Client: What surface of the target does this antibody Fv cover?

Consultant: It covers a patch of helices and loops, rich in charged side chains, on an ASCH domain-containing protein from Pseudomonadota. All structures and binding changes here are computed predictions, not observations.

Client: These are the sequences.

Target: MVSVEEIKMKYPGVDAWQMGDSPELASELADLIKKGIKTASCGSFASYQQEESAPRIGSYSIILDGQNVPVCVIRLVSMRLVRFCDVTEAFARKEGEGDLSLEYWQKEHQRFFTREGHFSEDMELIAEEFEVVEML

Starting design: VH: EVQLVQSGAEVKKPGESLKISCKGSGYDFKNLAIGWVRQMPGKGLEWMGMISPKFSKSYYSEKFKVQVTISADKSISTAYLQWSSLKASDTAMYYCARPSSEAGDAYAYWGQGTLVTVSS VL: DIVMTQTPLSLSVTPGQPASISCRSSQSLESKYGITFLHWYLQKPGQSPQLLIYEASDRASGVPDRFSGSGSGTDFTLKISRVEAEDVGVYYCMQQLQQPYTFGQGTKVEIK

Structure prediction before any mutation:
């Protein structure tokens, strides 16, 4: 098992983090990324503004599963500001969840932002696209 | 294991201040809202409000908006419910609760409750 | 505010017999994206509330299959196919579509 420290030597400045808000979701999302099904993600603009070290285009990230095991390294290749209500079917497909439909994406993300405590239809999101650069 | 542990029972006099706590563990506290629910003696459940700890943003039922303050300290994974001046009518059981992604955002995790008794 | 109305407010049930509790909301609990934000809780004597059913019809983890939920829009039902002694307590429906979130008045279930 490759340690985060070993990976950091290869990618200076890389952060390691779990995607999602639970260990179960983190493992599910990490698996989708590993399989090449998920090539996009989003979070609220409000969350982005709270981060001390906000990611930039070109940044590397170590994706952890729900047990904090490194799964892969991704590189951020696109960022857009978009409202929840304006998310497209094409972007939802890249998020790789469920049946890849916009309808599935809308339901799951309404639930996600609701439990975070901040959902609204016109809330601003940072829509990110990324590629896997190394499997771990 | 996800747990919400509340501070102990309180016996107070009218006019006194009080701050009760709800400590979350077993998850990343800042990622999920914490709700507060009141149950007056012999009565049903009433949603008082909630806090989104990540954004330090509180939301209130209008009934409680000027009666209490809901806050959180992310550094110690704790949410608070606070009165500046208690009334006898504040005598109740107070619960904190957290949504669960495994249960459609329903309140699946509840604190044990804090009984507040205000003798008039 | 969305008003939640439960009927009956009290049930006395012979063990092993079915029970049915109705919950009606003053407006639809379905979100724009098709999620029904209606949940059912049981509060056993001296305990915190516990989740039974979420999104009208899905059982929470560890809840026996004798509990079922149904309904949509404004009209919802909780059924217990065979009431057991451990099912005694007060049952609440709750909406989480619109703040302030609201509960029904509660239905007290007793064994006779």
């Amino acid at each position: 098992m490759v340690s985060v420290e070993e990976i950091k030597m290869k990618y200076p400045g890389v952060d390691a983090w779990q995607m999602g808000d639970s260990p179960e979701l983190a493992s599910e999302l990490a698996d989708l990324i590993k399989k090449g099904i998920k090539t996009a993600s989003c979070g609220s603009f409000a969350s982005y503004q709270q981060e001390e070290s906000a990611p930039r285009i070109g940044s590397y990230s170590i994706i952890l599963d729900g047990q904090n095991v490194p799964v892969c390294v991704i590189r951020l290749v696109s960022m857009r500001l978009v409202r929840f209500c304006d998310v497209t079917e094409a972007f939802a497909r890249k998020e790789g969840e469920g049946d890849l439909s916009l309808e599935y994406w809308q339901k799951e993300h309404q639930r996600f932002f609701t439990r975070e405590g901040h959902f609204s239809e016109d809330m601003e999101l940072i829509a990110e696209e990324f590629e896997v650069v190394e499997m771990l | 294991e996800v747990q919400l542990v509340q501070s102990g029972a309180e016996v107070k006099k009218p006019g006194e201040s009080l701050k009760i706590s709800c400590k979350g563990s077993g998850y990343d506290f800042k990622n999920l809202a914490i709700g507060w629910v009141r149950q007056m003696p012999g009565k049903g459940l009433e949603w008082m409000g909630m806090i989104s700890p990540k954004f330090s943003k509180s939301y209130y039922s209008e009934k409680f908006k000027v009666q209490v303050t809901i806050s959180a300290d992310k550094s110690i994974s704790t949410a608070y419910l606070q009165w500046s001046s208690l009334k006898a009518s504040d005598t109740a059981m107070y619960y904190c609760a957290r949504p669960s992604s495994e249960a459609g955002d329903a309140y699946a995790y509840w604190g044990q409750g804090t009984l507040v008794t205000v003798s008039s | 505010d969305i008003v939640m109305t439960q009927t009956p407010l009290s049930l006395s049930v012979t063990p092993g017999q079915p029970a049915s509790i109705s919950c009606r909301s003053s407006q639809s609990l379905e979100s724009k994206y098709g999620i029904t934000f209606l949940h059912w809780y049981l509060q056993k004597p001296g305990q915190s509330p516990q989740l039974l059913i979420y999104e009208a019809s899905d059982r929470a983890s560890g809840v026996p299959d004798r509990f079922s939920g149904s309904g949509s829009g404004t009209d919802f039902t909780l059924k217990i196919s065979r009431v057991e002694a451990e099912d005694v307590g007060v049952y609440y429906c709750m909406q989480q579509l619109q703040q302030p979130y609201t509960f029904g008045q509660g239905t007290k279930v007793e064994i006779k």

How do we name residues?

Consultant: H: and L: mark the binder's heavy and light chains, and target residues have no prefix. Numbering is sequential along each chain. Each round modifies the template, meaning the best design so far.

Client: Round one pairs H:Ser52Thr with L:Tyr33Ser. The serine hydrogen-bonds to the Glu116 backbone and touches Gly117, while the tyrosine lies against Phe84, Gln106, Gln110, Phe119 and Glu121. What happens?

Consultant: The pair ranks far lower than the start and yields no reliable bound structure. Losing the broad aromatic contact or crowding the serine's site could each be responsible.

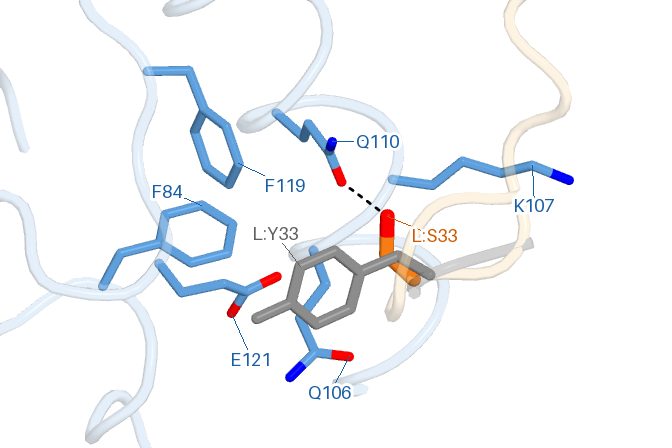
L:Tyr33Ser near Phe84 and Phe119, with the old side chain gray, the new one orange and target residues blue. Here and below, any dashes link polar atoms that lie close in one sampled model; a bond that most other predictions lack is treated as absent in the text.

Client: What about H:Ser52Lys alone, at that same Glu116 and Gly117 contact?

Consultant: It is predicted to bind far more weakly. Lysine only grazes those residues, and the contacts from H:Phe55 to His118 and H:Tyr59 to Gly117 disappear. A long side chain probably cannot fit this close to the target's backbone.

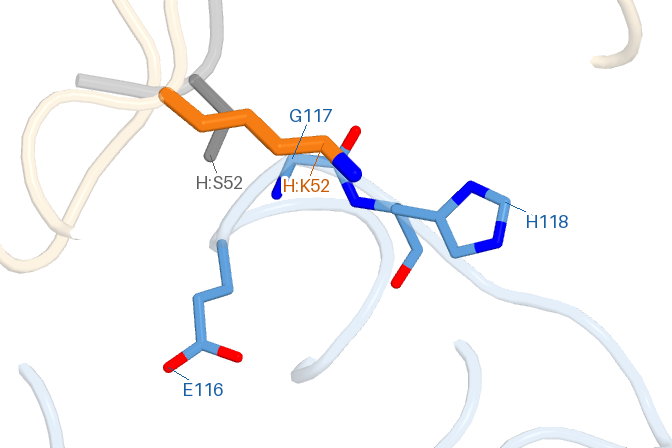
H:Ser52Lys beside Glu116, Gly117 and His118.

Client: H:Asp105Val replaces a CDR-H3 aspartate that touches Arg111 and forms a salt bridge with Arg115. How does it fare?

Consultant: It ranks higher and becomes the template. Valine rests against Arg111 and Thr114, and the H:Gly104 backbone gains a hydrogen bond to Arg115. Nonpolar packing and that bond apparently outweigh the salt bridge, perhaps because burying a charge is costly.

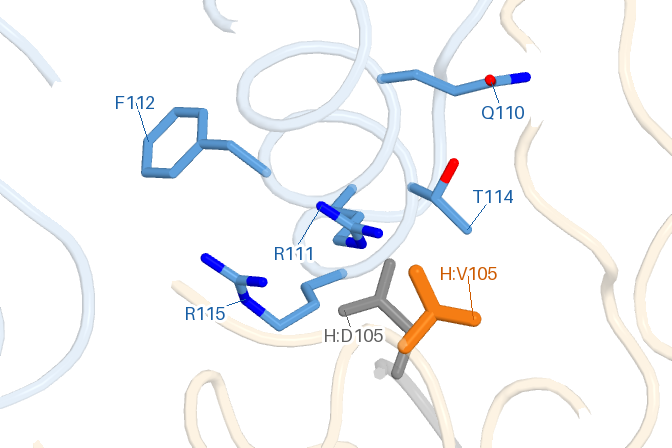
H:Asp105Val among Arg111, Thr114 and Arg115.

Client: Round four combines H:Asn31Asp and H:Gly104Ala. The asparagine just brushes Arg115 and Glu116, and the glycine makes that backbone bond. Any effect?

Consultant: The ranking is about level, so the template stays. Alanine keeps the bond and adds contact with Arg111, while aspartate hardly engages the target. The extra packing brings no evident net benefit.

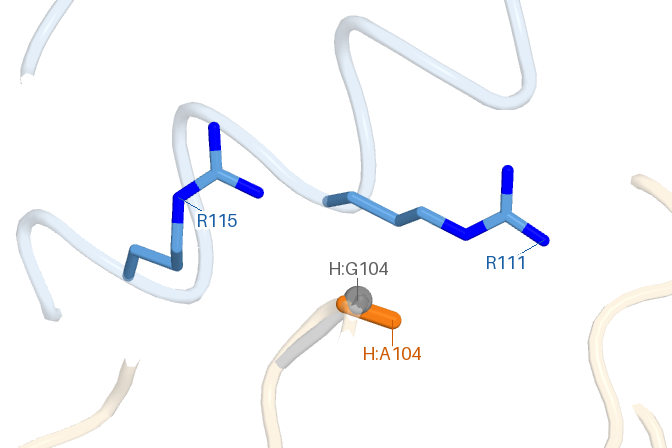
H:Gly104Ala beside Arg111 and Arg115.

Client: What if that asparagine changes through H:Asn31Lys, alongside H:Ser101Arg? The serine hydrogen-bonds to Ser22 and touches Arg115.

Consultant: The combination is computed to be favorable, and both carry forward. Lysine bonds to the Gly20 backbone and lies against Asp21. Arginine reaches Leu25 and forms a salt bridge with Glu28, though it sits against the like-charged Arg115. Positive charge plausibly suits this acidic region, but this round cannot divide the credit.

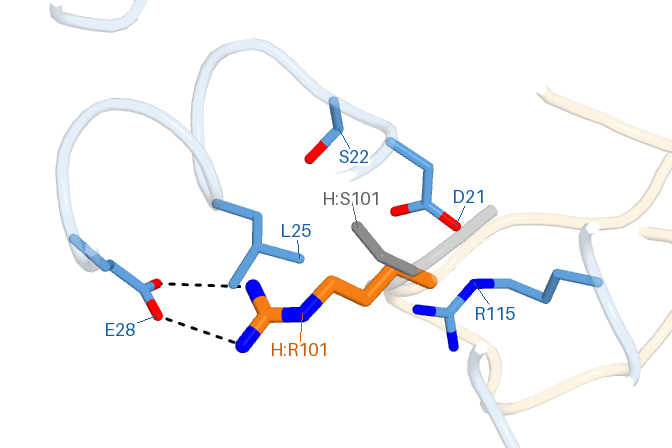
H:Ser101Arg with Ser22, Leu25, Glu28 and Arg115.

Client: Round six replaces that arginine through H:Arg101Asp and adds L:Glu55Tyr, where the glutamate forms a salt bridge with Arg111. The result?

Consultant: It ranks far lower. Aspartate pairs with Arg115 but gives up Leu25 and Glu28, and tyrosine scarcely reaches Arg111. The cause could be the lost Arg111 bridge, an acid placed near an acidic region, or both.

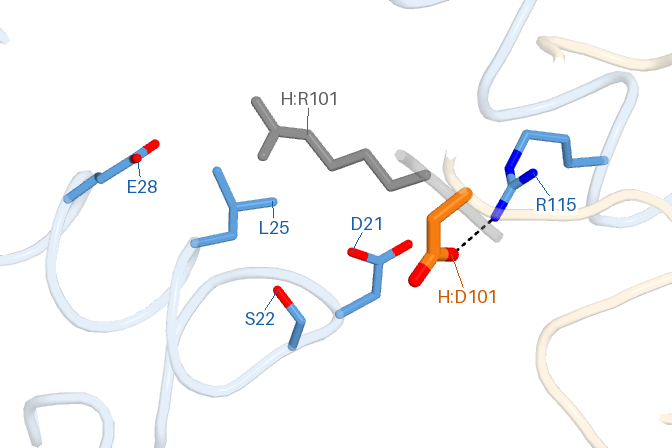
H:Arg101Asp with Leu25, Glu28 and Arg115.

Client: And L:Tyr33Arg? In this template the ring contacts Phe84, Gln106, Phe119 and Glu121.

Consultant: Predicted binding is essentially unchanged, and tyrosine stays. Arginine still touches Phe84, hydrogen-bonds to Gln106 and pairs with Glu121, while L:Lys32 loses its own bridge to Glu121. The gains and losses seem to cancel.

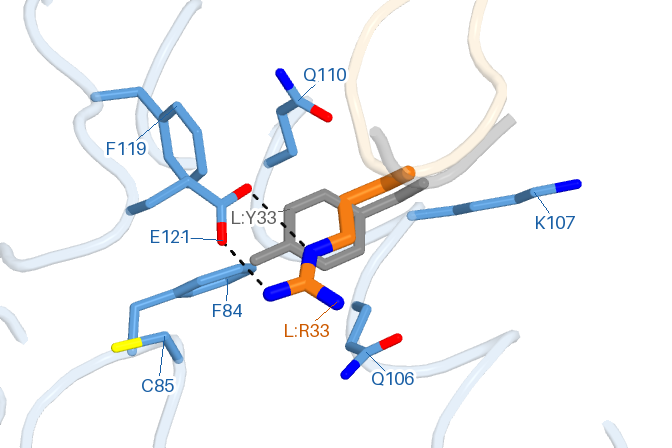
L:Tyr33Arg near Phe84, Gln106 and Glu121.

Client: H:Tyr59His changes a tyrosine that now hydrogen-bonds to His118. Does that matter?

Consultant: It ranks about the same and is not kept. Histidine only skims Gly117, but H:Phe55 regains contact with His118, which may compensate.

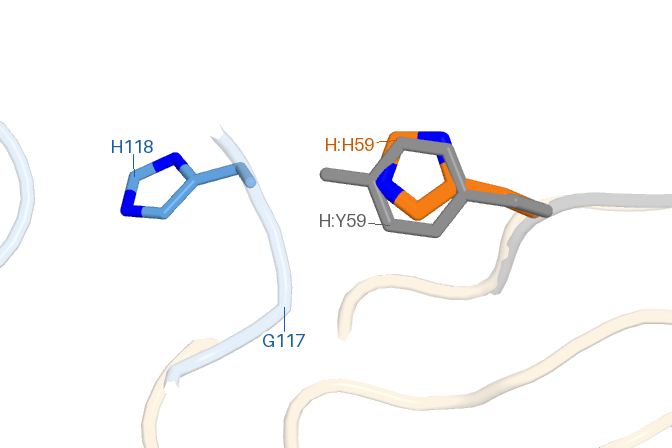
H:Tyr59His beside Gly117 and His118.

Client: Round nine is H:Lys31Ser, replacing the lysine that meets Gly20 and Asp21. How does it compare?

Consultant: This variant is predicted to bind more weakly. Serine makes only glancing contacts, and H:Leu32 also loses its contact with Asp21. Lysine's reach and charge probably help hold this loop.

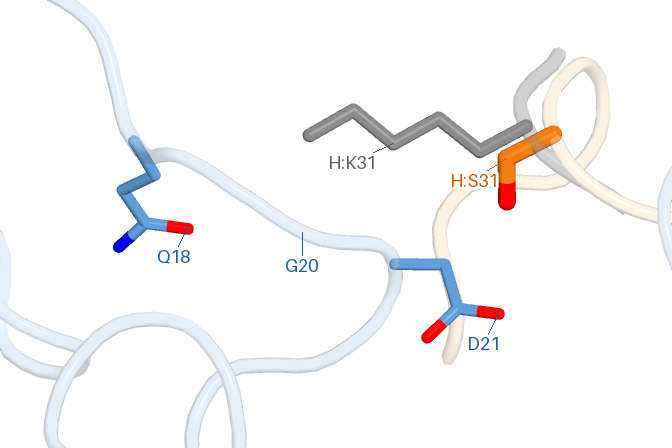
H:Lys31Ser near Gln18, Gly20 and Asp21.

Client: What about L:Ile35Leu, where isoleucine sits against Lys107, Gln110 and Arg111?

Consultant: It is computed to be neutral, so isoleucine remains. Leucine touches the same three residues, suggesting that either aliphatic shape fits this helix.

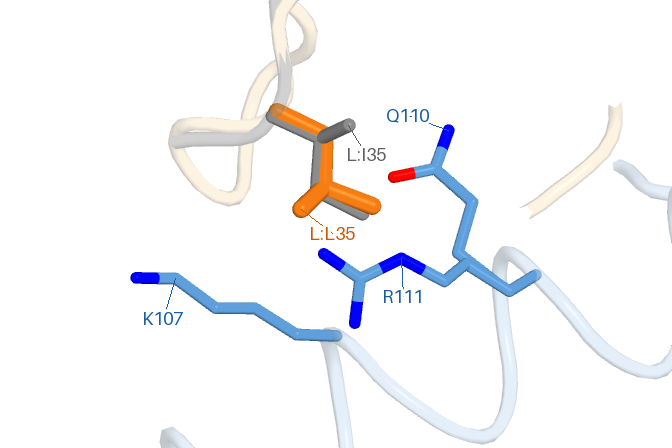
L:Ile35Leu against Lys107, Gln110 and Arg111.

Client: Next come H:Phe55Leu and L:Gly34Thr together. The phenylalanine contacts Ala46, Ser47 and Glu116, and the glycine hardly reaches Lys107. What follows?

Consultant: The pair ranks higher and becomes the template. Leucine keeps Ala46 and Ser47, threonine hydrogen-bonds to Lys107, and H:Tyr59 settles against Gly117. The new bond or the smaller leucine's fit could explain the gain, since neither substitution is isolated.

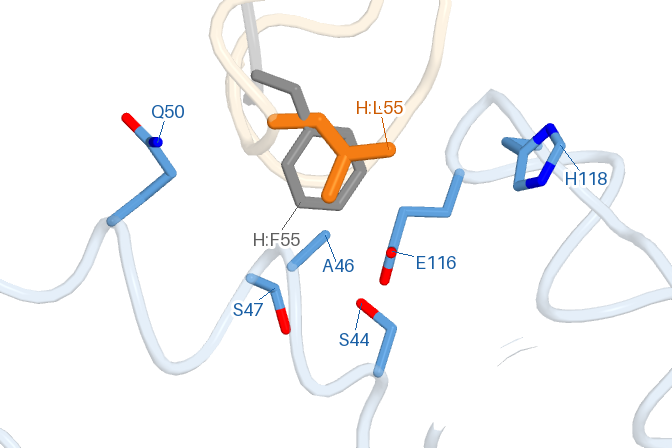
H:Phe55Leu near Ala46, Ser47 and Glu116.

Client: Round twelve joins H:Lys31Ser with L:Tyr33Phe. The lysine now bonds to the Gln18 and Gly20 backbones and touches Asp21, and the tyrosine still meets Phe84, Gln106, Phe119 and Glu121. Where does it land?

Consultant: It ranks lower. Serine touches Asp21 but makes neither bond, whereas phenylalanine keeps the ring's contacts and adds Gln110. Given round nine, losing lysine is the likelier cause.

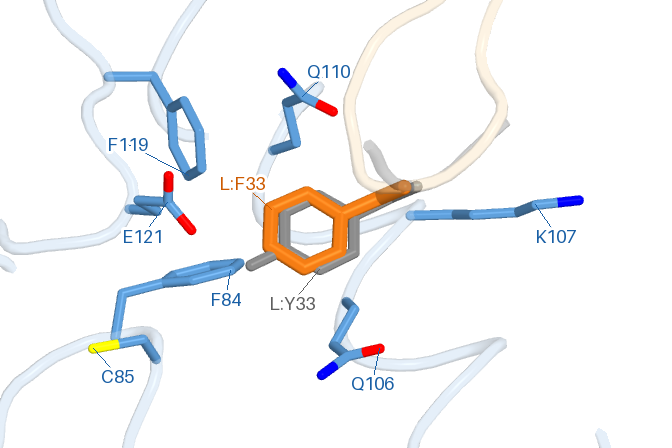
L:Tyr33Phe among Phe84, Gln106, Gln110 and Phe119.

Client: How about H:Arg101Ser with L:Ile35Leu? The arginine engages Leu25, Glu28 and Arg115, and the isoleucine lies on Lys107, Gln110 and Arg111.

Consultant: The ranking barely moves, and the template stands. Serine bonds to Ser22 and touches Arg115, while leucine preserves the helix contacts. Since leucine alone is neutral, arginine looks dispensable, which points to H:Lys31 as the main contributor in round five.

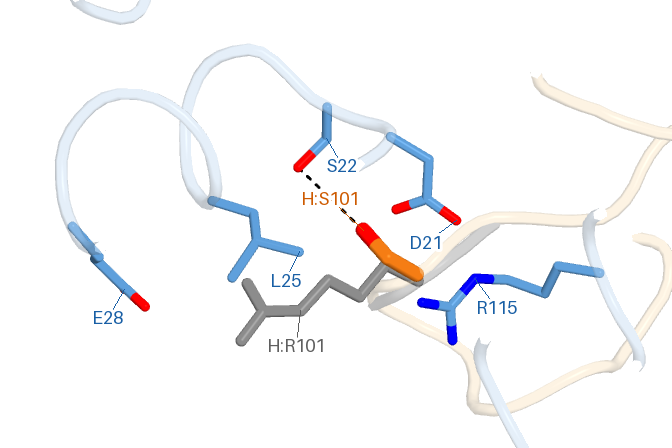
H:Arg101Ser with Ser22, Glu28 and Arg115.

Client: L:Ile35Phe changes that same helix contact, and L:Glu55Arg accompanies it, replacing the salt-bridge partner of Arg111. What is predicted?

Consultant: Together they are computed to be strongly unfavorable. Phenylalanine retains only Arg111, the new arginine makes little contact, and L:Thr34 loses its bond to Lys107. The ring may fit poorly, and the charge reversal probably repels Arg111. Both variants lacking L:Glu55 fall sharply, though each has a second substitution.

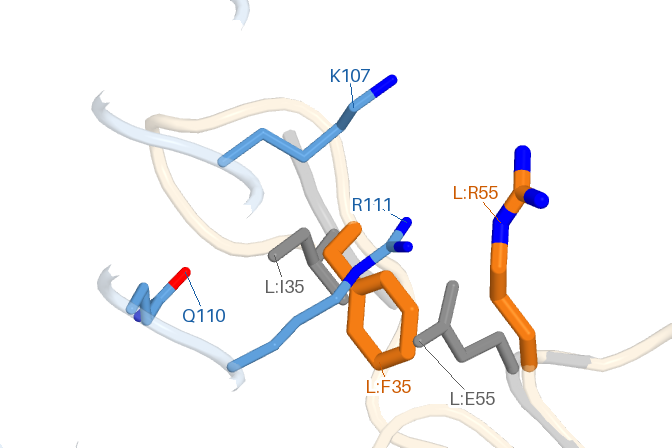
L:Ile35Phe and L:Glu55Arg near Lys107, Gln110 and Arg111.

Client: Which design is best overall?

Consultant: The round eleven template, which ranks far higher than the start and has a confidently predicted interface. It carries H:Asn31Lys, H:Phe55Leu, H:Ser101Arg, H:Asp105Val and L:Gly34Thr.

Final design: VH: EVQLVQSGAEVKKPGESLKISCKGSGYDFKKLAIGWVRQMPGKGLEWMGMISPKLSKSYYSEKFKVQVTISADKSISTAYLQWSSLKASDTAMYYCARPSREAGVAYAYWGQGTLVTVSS VL: DIVMTQTPLSLSVTPGQPASISCRSSQSLESKYTITFLHWYLQKPGQSPQLLIYEASDRASGVPDRFSGSGSGTDFTLKISRVEAEDVGVYYCMQQLQQPYTFGQGTKVEIK

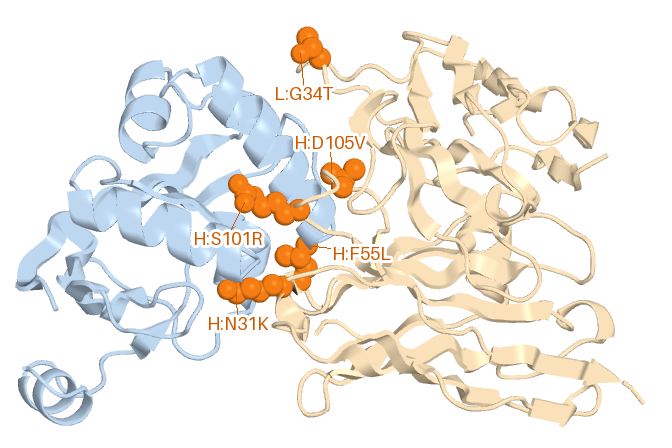
The final complex, with the target pale blue, the binder pale orange and side chains that differ from the start as orange spheres.

Client: So what does this target want from a binder?

Consultant: The predictions favor surrounding Arg115 with packing and with backbone hydrogen bonds from H:Ala33 and H:Gly104. They prefer valine to aspartate at H:105, against Arg111 and Thr114, and a long, positive lysine at H:31 for the Gly20 and Asp21 loop. H:Leu55 and L:Thr34 are favored as a pair.

They also support keeping a small serine at H:52, an aliphatic residue at L:35 and, probably, an acid at L:55 facing Arg111. L:33 appears to need a large side chain over Phe84, with tyrosine and arginine comparable. H:101 accepts arginine or serine, and H:59 tyrosine or histidine.

The clearest things to avoid are a long lysine at H:52 and a short serine at H:31. Paired substitutions also caution, less conclusively, against threonine at H:52, a small residue at L:33, a ring at L:35, an acid at H:101 and losing the negative charge at L:55.